# Mutating an antibody Fv against a YcfA-like protein

The target is a YcfA-like protein from the Bacteroidota/Chlorobiota group.

Target sequence: MGKFEKLQLKLLSGNADNNFSFDDLRNILYHFDFIERTTGGSHRIFYKDGIEEIINIQPIGGKAKPYQVKQVRQIILKYKMITDGK

Starting Fv, numbered sequentially along each chain: VH: QVQLVQSGAEVKKPGASVKVSCKASGYTFDDILLNWVRQATGQGLEWMGWILPDYDLTGYAQKFQGRVTMTRNTSISTAYMELSSLRSEDTAVYYCARAYLTALNIKFVYWGQGTTVTVSS VL: QSVLTQPPSVSAAPGQKVTISCSGSSSIIGYGSASWYQQLPGTAPKLLIYDNKNRQSGIPDRFSGSKSGTSATLGITGLQTGDEADYYCGTLELGSPLSFVFGGGTKLTVL

The predicted pose of the binder on its target:
Amino acid sequence: MGKFEKLQLKLLSGNADNNFSFDDLRNILYHFDFIERTTGGSHRIFYKDGIEEIINIQPIGGKAKPYQVKQVRQIILKYKMITDGK
Amino acid sequence: QVQLVQSGAEVKKPGASVKVSCKASGYTFDDILLNWVRQATGQGLEWMGWILPDYDLTGYAQKFQGRVTMTRNTSISTAYMELSSLRSEDTAVYYCARAYLTALNIKFVYWGQGTTVTVSS
Amino acid sequence: QSVLTQPPSVSAAPGQKVTISCSGSSSIIGYGSASWYQQLPGTAPKLLIYDNKNRQSGIPDRFSGSKSGTSATLGITGLQTGDEADYYCGTLELGSPLSFVFGGGTKLTVL
């Protein structure tokens, strides 16, 4: 199982939200080709053509906020954005 | 070659606990997703839960929450499933299986040989 | 009991074709994909089909799968006596946390 496959499973589990690395969450969004931009604060804004939602995440002590982890998971599931383990 | 070798048959009394082991060989243990599936005699397959050893992360079927604990010892490439407060309906063959994430699902490619657990008074 | 419904049994003669159905709710099999497992008597299950239609490595092409809406189908052509087994569908249960569910199973008898 590859590094991203494990990271994807950690997200999909729903049992790691309180200890999810911010950089790991960003890397998931990069893998699915979300475009990141900054609006001048600590927030990172992610968007992608074909995806209705705008994803806004912010680090606290190197971690993502649990509700933001859940929001990303819901978007991944809604748009069926799952990479297989080939 | 990939192998999952499980511990031997167990006989238990109601109220006891059982701990089944599953030793993995032929791949890096930290790179696997292990699932536990049981099957009572003459019954269907019942998914119990999974463990991702690298993160020590688990997910349990709601039916078993509070009674099942899945653990691992990475130094000996072994996963464990412990089921507590046993009752007669827990009599079954217990399988470990290595799963892979697919585009839309999980597939169980490699299975252990099964461990028969009998719960009788 | 099972959120995935399969017929309890099917039968056909050697050389014939059978289909085995698997149905459930839109939030389970309607959303996800189907996998299929064969269990020969006294053995662990064996993966046949994943992601609705993809054959696992080493599975002959007389085994096929499809899904439409909330119903998945396993097809077996050119039945052999060695195909006599129990067959299970399975899918992700799309909720938090990630879960899996098997169908109730179908016993195939080759007469």

All structures here, and all gains, losses and ties in binding, are computational estimates rather than measurements.

## VH Asp31Leu, Tyr100Arg and Leu101Tyr

VH Asp31Leu, Tyr100Arg and Leu101Tyr reduce predicted binding relative to the start. The mutant cannot be placed reliably, so its contacts are unknown. Leucine cannot keep the salt bridge from VH Asp31 to target Lys6, and tyrosine may disturb the fit of VH Leu101 against target Leu9 and Ile82.

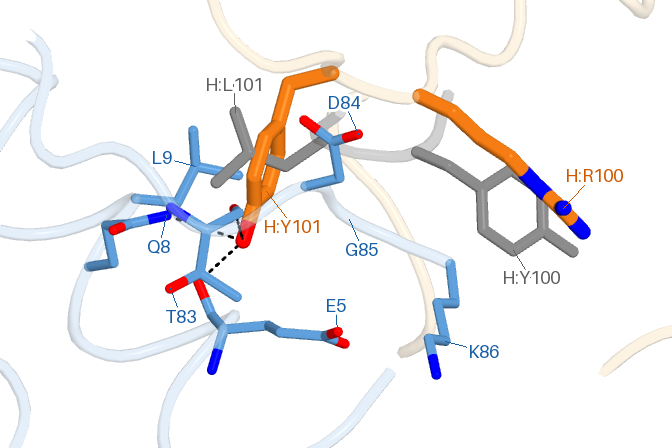
VH Leu101Tyr and Tyr100Arg near target Glu5, Gln8 and Leu9, with old side chains gray, new ones orange and target residues blue. Dashes in these pictures mark polar contacts in a single prediction; the description keeps to bonds found in a majority of the models.

## VH Gly59Glu and Leu101Met, VL Leu98Glu

Predicted binding is greatly reduced by VH Gly59Glu and Leu101Met with VL Leu98Glu. No dependable pose emerges. VL Leu98 originally rests against target Leu12, a greasy neighbor that probably suits a charge poorly, though either VH mutation could contribute.

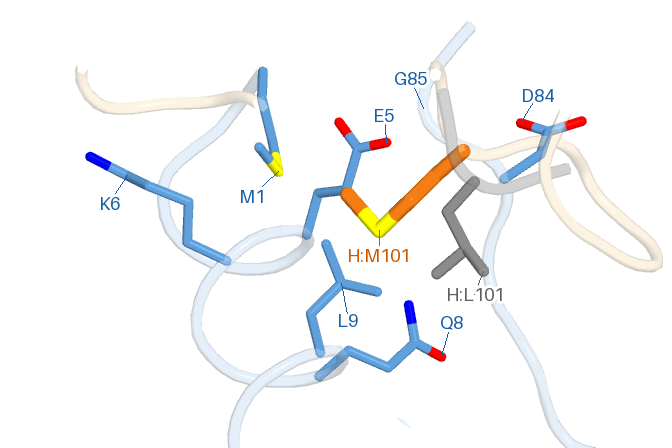
VH Leu101Met, overlaid on the starting pose, near target Glu5, Gln8 and Leu9.

## VH Leu52Ile and Leu57Val, VL Pro97Ile

Together, VH Leu52Ile, VH Leu57Val and VL Pro97Ile greatly improve predicted binding, and this mutant becomes the running best. VH Ile52 reaches target Lys6 and Leu9 as well as Met1, while the shorter VH Val57 keeps target Lys10 and releases Asn15 and Ala16. VL Ile97 settles against target Ser13, which proline only grazed. Closer packing along this helix may explain the gain, but no single mutation can be credited.

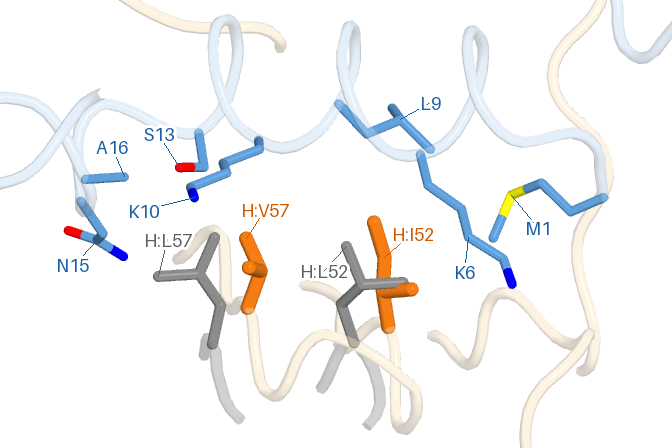
VH Leu52Ile and Leu57Val beside target Met1, Lys6, Leu9 and Lys10.

## VH Trp50Arg

With VH Trp50Arg, predicted binding is reduced. Tryptophan lies against target Leu9 and Ser13, whereas arginine merely brushes Ser13, and VH Ile52 loses target Met1 and Lys6. A flexible, charged side chain seems a poor substitute for a broad ring over leucine.

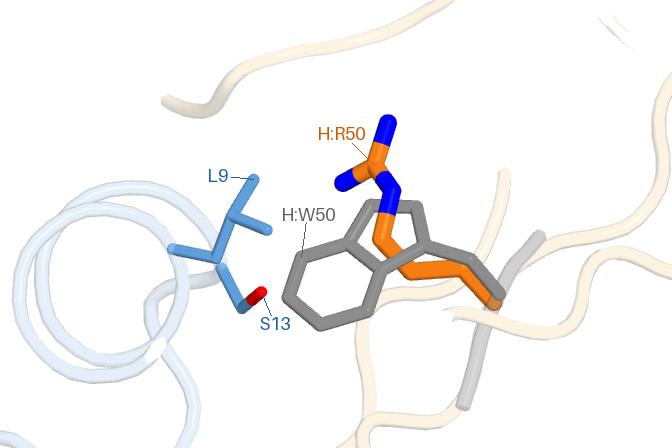
VH Trp50Arg with target Leu9 and Ser13.

## VH Asp31Met

VH Asp31Met sharply reduces predicted binding. Aspartate forms a salt bridge with target Lys6 and a backbone hydrogen bond with target Met1, but methionine finds no lasting contact. The pose shifts, and VH Leu33 and Ile52 both lose target Met1, suggesting that the aspartate helps seat its neighbors.

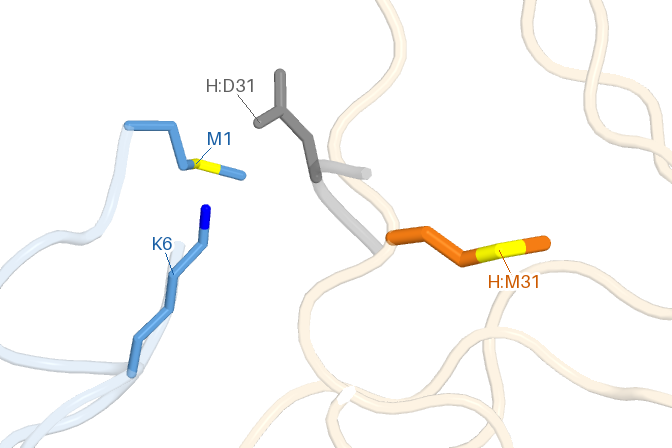
VH Asp31Met with target Met1 and Lys6.

## VH Leu33Asn and Asp54Glu, VL Ser96Gly

Combining VH Leu33Asn and Asp54Glu with VL Ser96Gly reduces predicted binding. The contacts do not show why: VH Asn33 still meets target Met1 and Leu9, VH Glu54 keeps the salt bridge to target Lys6, and VL Gly96 retains backbone hydrogen bonds to target Arg73 and Gln74. One possible cost is polar asparagine beside two hydrophobic side chains.

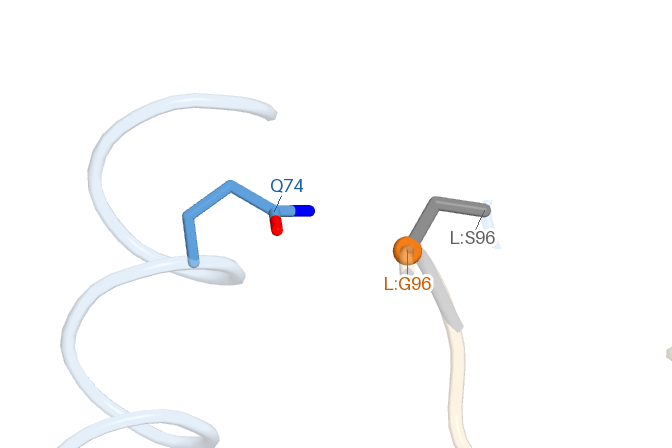
VL Ser96Gly beside target Gln74.

## VL Leu98Met

Predicted binding is reduced by VL Leu98Met. Methionine preserves both the packing and the backbone hydrogen bond with target Leu12, so the cost may be indirect. Elsewhere, VH Leu101 leaves target Ile82, VH Thr58 loses a hydrogen bond to target Asn15, and VL Tyr31 loses one to target Lys80.

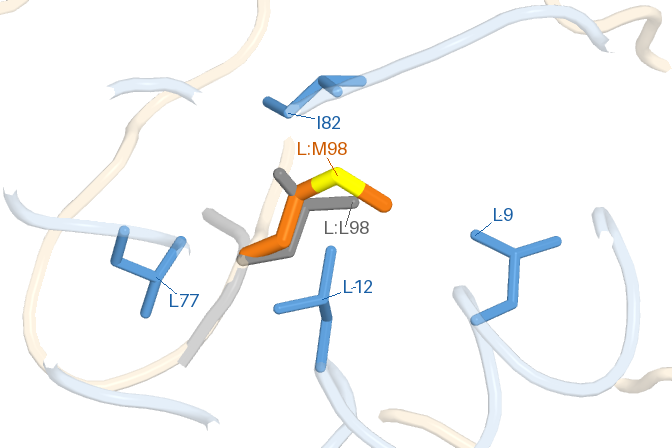
VL Leu98Met among target Leu9, Leu12, Leu77 and Ile82.

## VH Ile52Gly and Leu104Trp, VL Ser96Gly

VH Ile52Gly and Leu104Trp with VL Ser96Gly bring a large reduction in predicted binding. Lacking a side chain, VH Gly52 gives up target Met1, Lys6 and Leu9, plausibly the main loss. VH Trp104 still meets target Lys80, while VL Gly96 bonds to target Arg73 but no longer to Gln74.

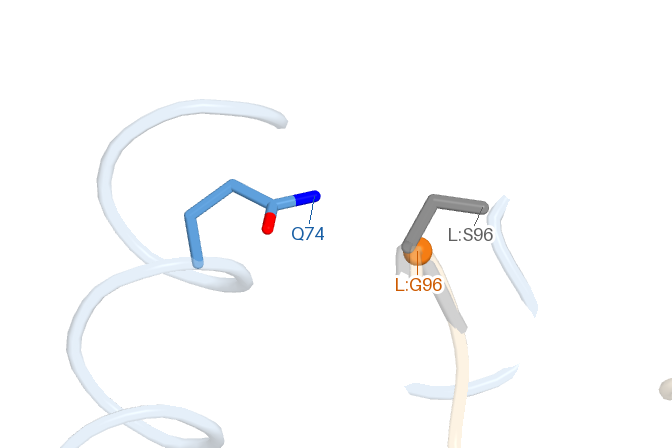
VL Ser96Gly next to target Gln74.

## VH Leu33Phe

VH Leu33Phe improves predicted binding and joins the running best. Phenylalanine touches the same target residues as leucine, Met1 and Leu9, but its larger ring probably covers them more fully. The backbone of VH Asp30 also gains a hydrogen bond to target Lys6.

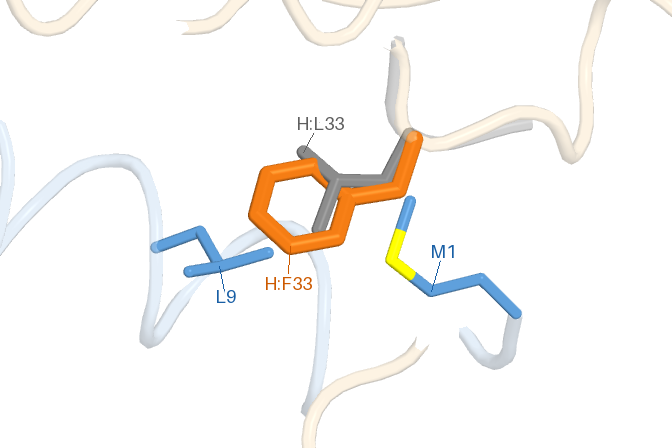
VH Leu33Phe with target Met1 and Leu9.

## VH Asp30Trp

VH Asp30Trp leaves predicted binding essentially unchanged, and aspartate stays. Both residues bond to target Lys6 through their backbone, which may be why such different side chains fare alike.

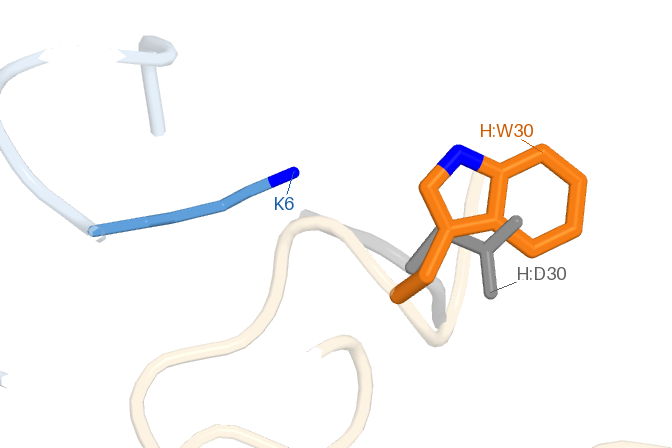
VH Asp30Trp beside target Lys6.

## VH Leu104Ile

With VH Leu104Ile, predicted binding is about the same. Isoleucine keeps the contact with target Lys80 and adds target Ile82, to no clear benefit. The running best retains leucine.

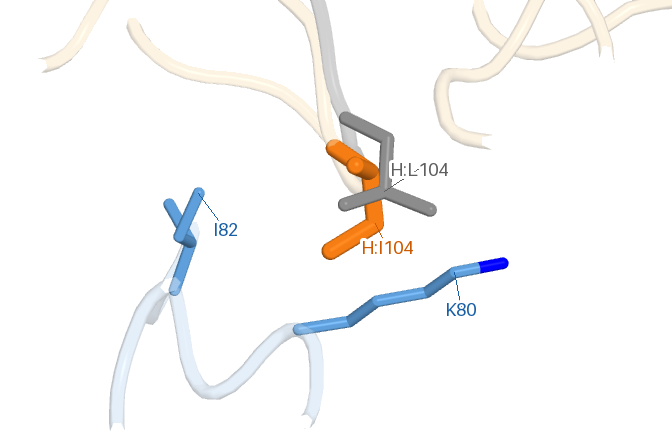
VH Leu104Ile with target Lys80 and Ile82.

## VH Asp30Ser, Tyr55Phe and Leu101Phe

VH Asp30Ser, Tyr55Phe and Leu101Phe strongly reduce predicted binding. VH Ser30 keeps the backbone bond to target Lys6, and VH Phe55 adds target Leu7 to Lys6 and Lys10. VH Phe101 still sits against target Leu9 and Ile82 but loses the backbone hydrogen bond to target Gly85. That loss may matter, although the three effects cannot be separated.

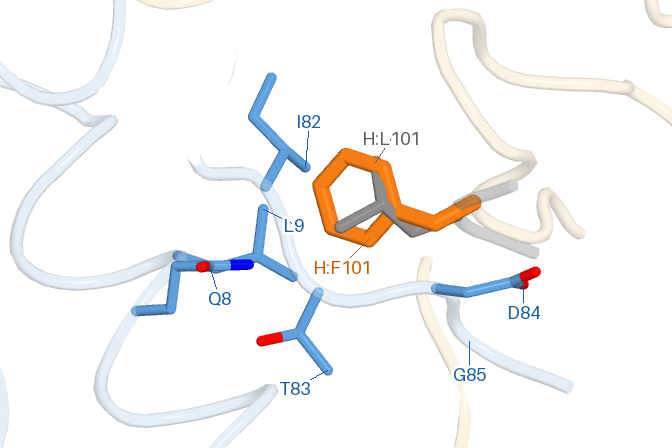
VH Leu101Phe near target Leu9, Ile82 and Gly85.

## VH Thr102Ser

VH Thr102Ser has little effect on predicted binding and is not kept. Either residue only skims target Asp84. VH Thr58 loses a hydrogen bond to target Asn15 and VH Leu101 leaves target Ile82, so those same losses are unlikely to explain VL Leu98Met by themselves.

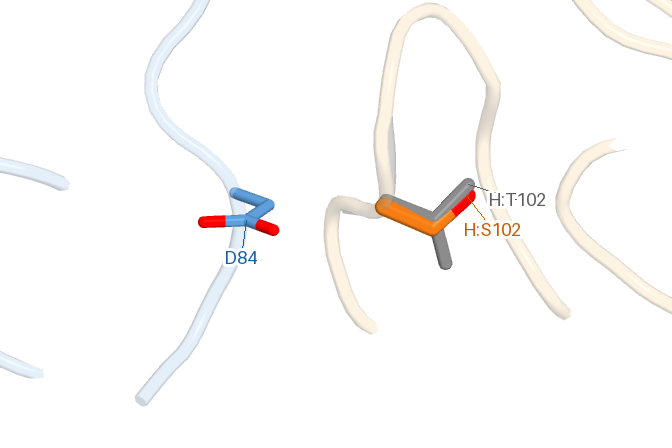
VH Thr102Ser beside target Asp84.

## VH Leu101Tyr, VL Leu94Glu and Ser96Thr

For VH Leu101Tyr with VL Leu94Glu and Ser96Thr, predicted binding is reduced. VH Tyr101 keeps leucine's contacts and adds hydrogen bonds to target Glu5 and Gln8, and VL Thr96 bonds as serine did. However, target Leu77 loses its packing with both VL Leu94 and VL Tyr31. Uncovering that leucine may outweigh the new polar contacts.

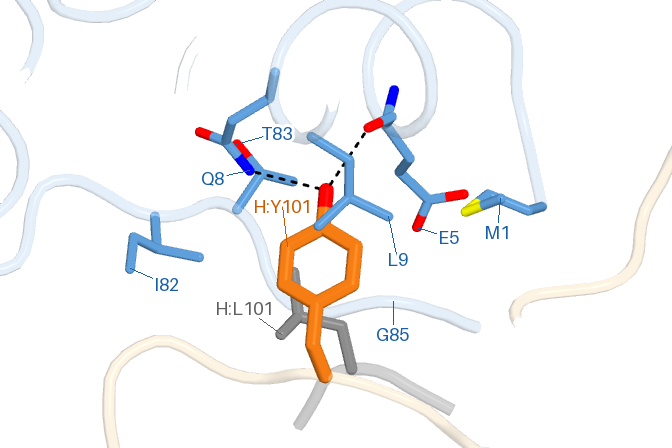
VH Leu101Tyr among target Glu5, Gln8, Leu9 and Ile82.

## VH Phe33Trp, Ile52Leu and Tyr55Asp

VH Phe33Trp, Ile52Leu and Tyr55Asp improve predicted binding, and all three enter the running best. VH Trp33 lays a still larger ring on target Met1 and Leu9, while VH Leu52 matches isoleucine's contacts. VH Asp55 gives up tyrosine's packing against target Lys6 and Lys10. Elsewhere, the backbone of VH Ala103 gains a hydrogen bond to target Asp84, and VH Asp31 loses its salt bridge. A benefit from tryptophan would fit the VH Leu33Phe result, but it is not isolated here.

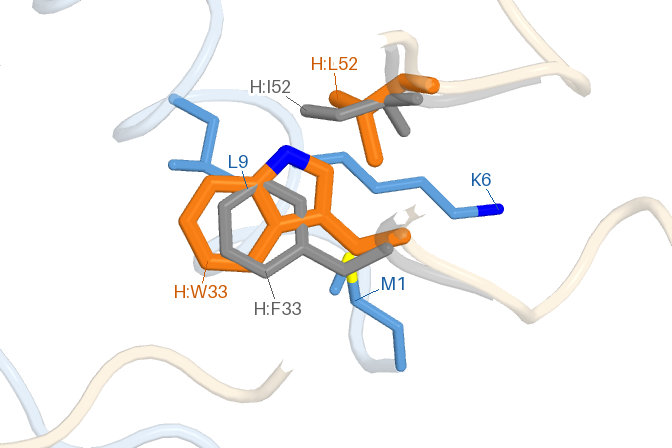
VH Ile52Leu and Phe33Trp with target Met1, Lys6 and Leu9.

## VH Leu52Glu and Ala103Tyr, VL Ile97Tyr

With VH Leu52Glu, VH Ala103Tyr and VL Ile97Tyr, predicted binding is greatly reduced. Without a trustworthy pose, any explanation is tentative. Glutamate brings charge where VH Leu52 covered target Met1 and Leu9, and the tyrosines might crowd target Asp84 and Ser13.

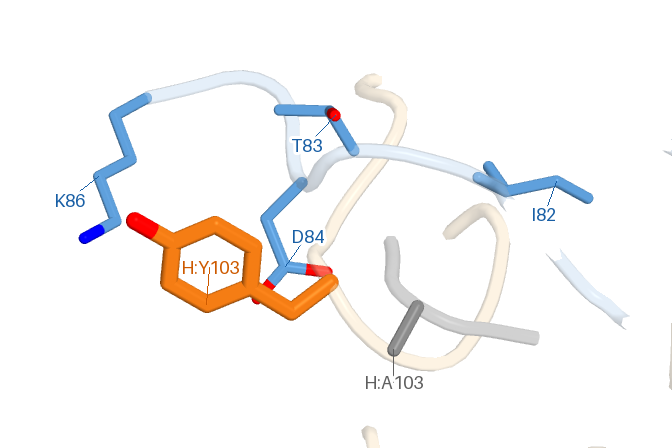
VH Ala103Tyr, overlaid on the running best's pose, near target Ile82, Thr83 and Asp84.

## VH Trp33Ile

On its own, VH Trp33Ile reduces predicted binding by a wide margin. Isoleucine still reaches target Met1 and Leu9, but the backbone bonds from VH Asp30 to target Lys6 and from VH Ala103 to target Asp84 disappear. The VH Asp31 salt bridge returns without making up the difference. The result supports the idea that a broad aromatic surface matters here.

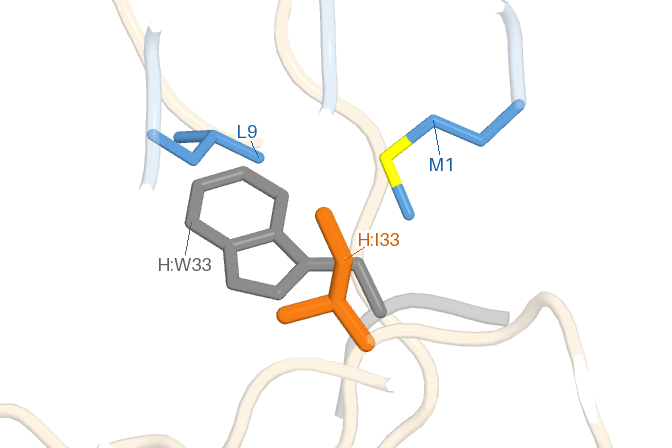
VH Trp33Ile with target Met1 and Leu9.

## The overall best design

The overall best carries VH Leu33Trp, Tyr55Asp and Leu57Val plus VL Pro97Ile, with VH position 52 back at leucine. Its predicted binding is greatly improved over the start, and its interface is modelled with confidence.

Final sequence: VH: QVQLVQSGAEVKKPGASVKVSCKASGYTFDDIWLNWVRQATGQGLEWMGWILPDDDVTGYAQKFQGRVTMTRNTSISTAYMELSSLRSEDTAVYYCARAYLTALNIKFVYWGQGTTVTVSS VL: QSVLTQPPSVSAAPGQKVTISCSGSSSIIGYGSASWYQQLPGTAPKLLIYDNKNRQSGIPDRFSGSKSGTSATLGITGLQTGDEADYYCGTLELGSILSFVFGGGTKLTVL

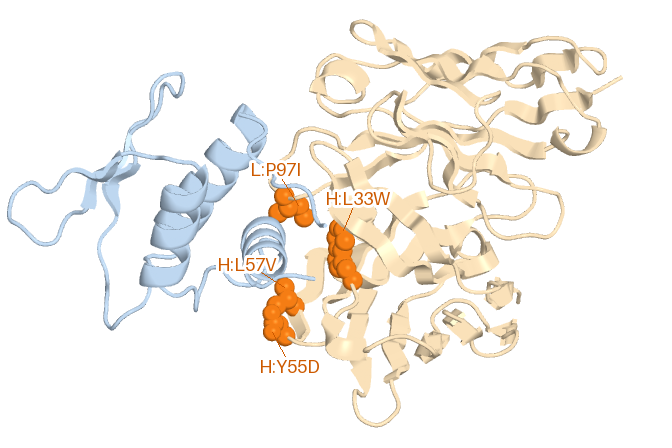
The final complex, with the target pale blue, the binder pale orange and side chains that differ from the start as orange spheres.

## What this target wants from a binder

Most clearly, the predictions favor broad hydrophobic cover for target Met1 and Leu9: a large aromatic at VH 33, tryptophan at VH 50, and leucine or isoleucine at VH 52. They also favor leucine at VL 98 against target Leu12. Support for VH Leu101 on target Leu9 and Ile82, VL Leu94 on target Leu77, VH Val57 on target Lys10 and VL Ile97 on target Ser13 comes only from combined mutations.

Near target Lys6, aspartate is preferred to methionine at VH 31, although VH Asp54 supplies the final salt bridge. VH positions 30, 102 and 104 each tolerate the single substitution tried.

The predictions argue against putting charge in the hydrophobic contacts, shrinking VH 33 or stripping the side chain from VH 52. Extra contacts alone are a poor guide, since several mutants gain them with no improvement in predicted binding.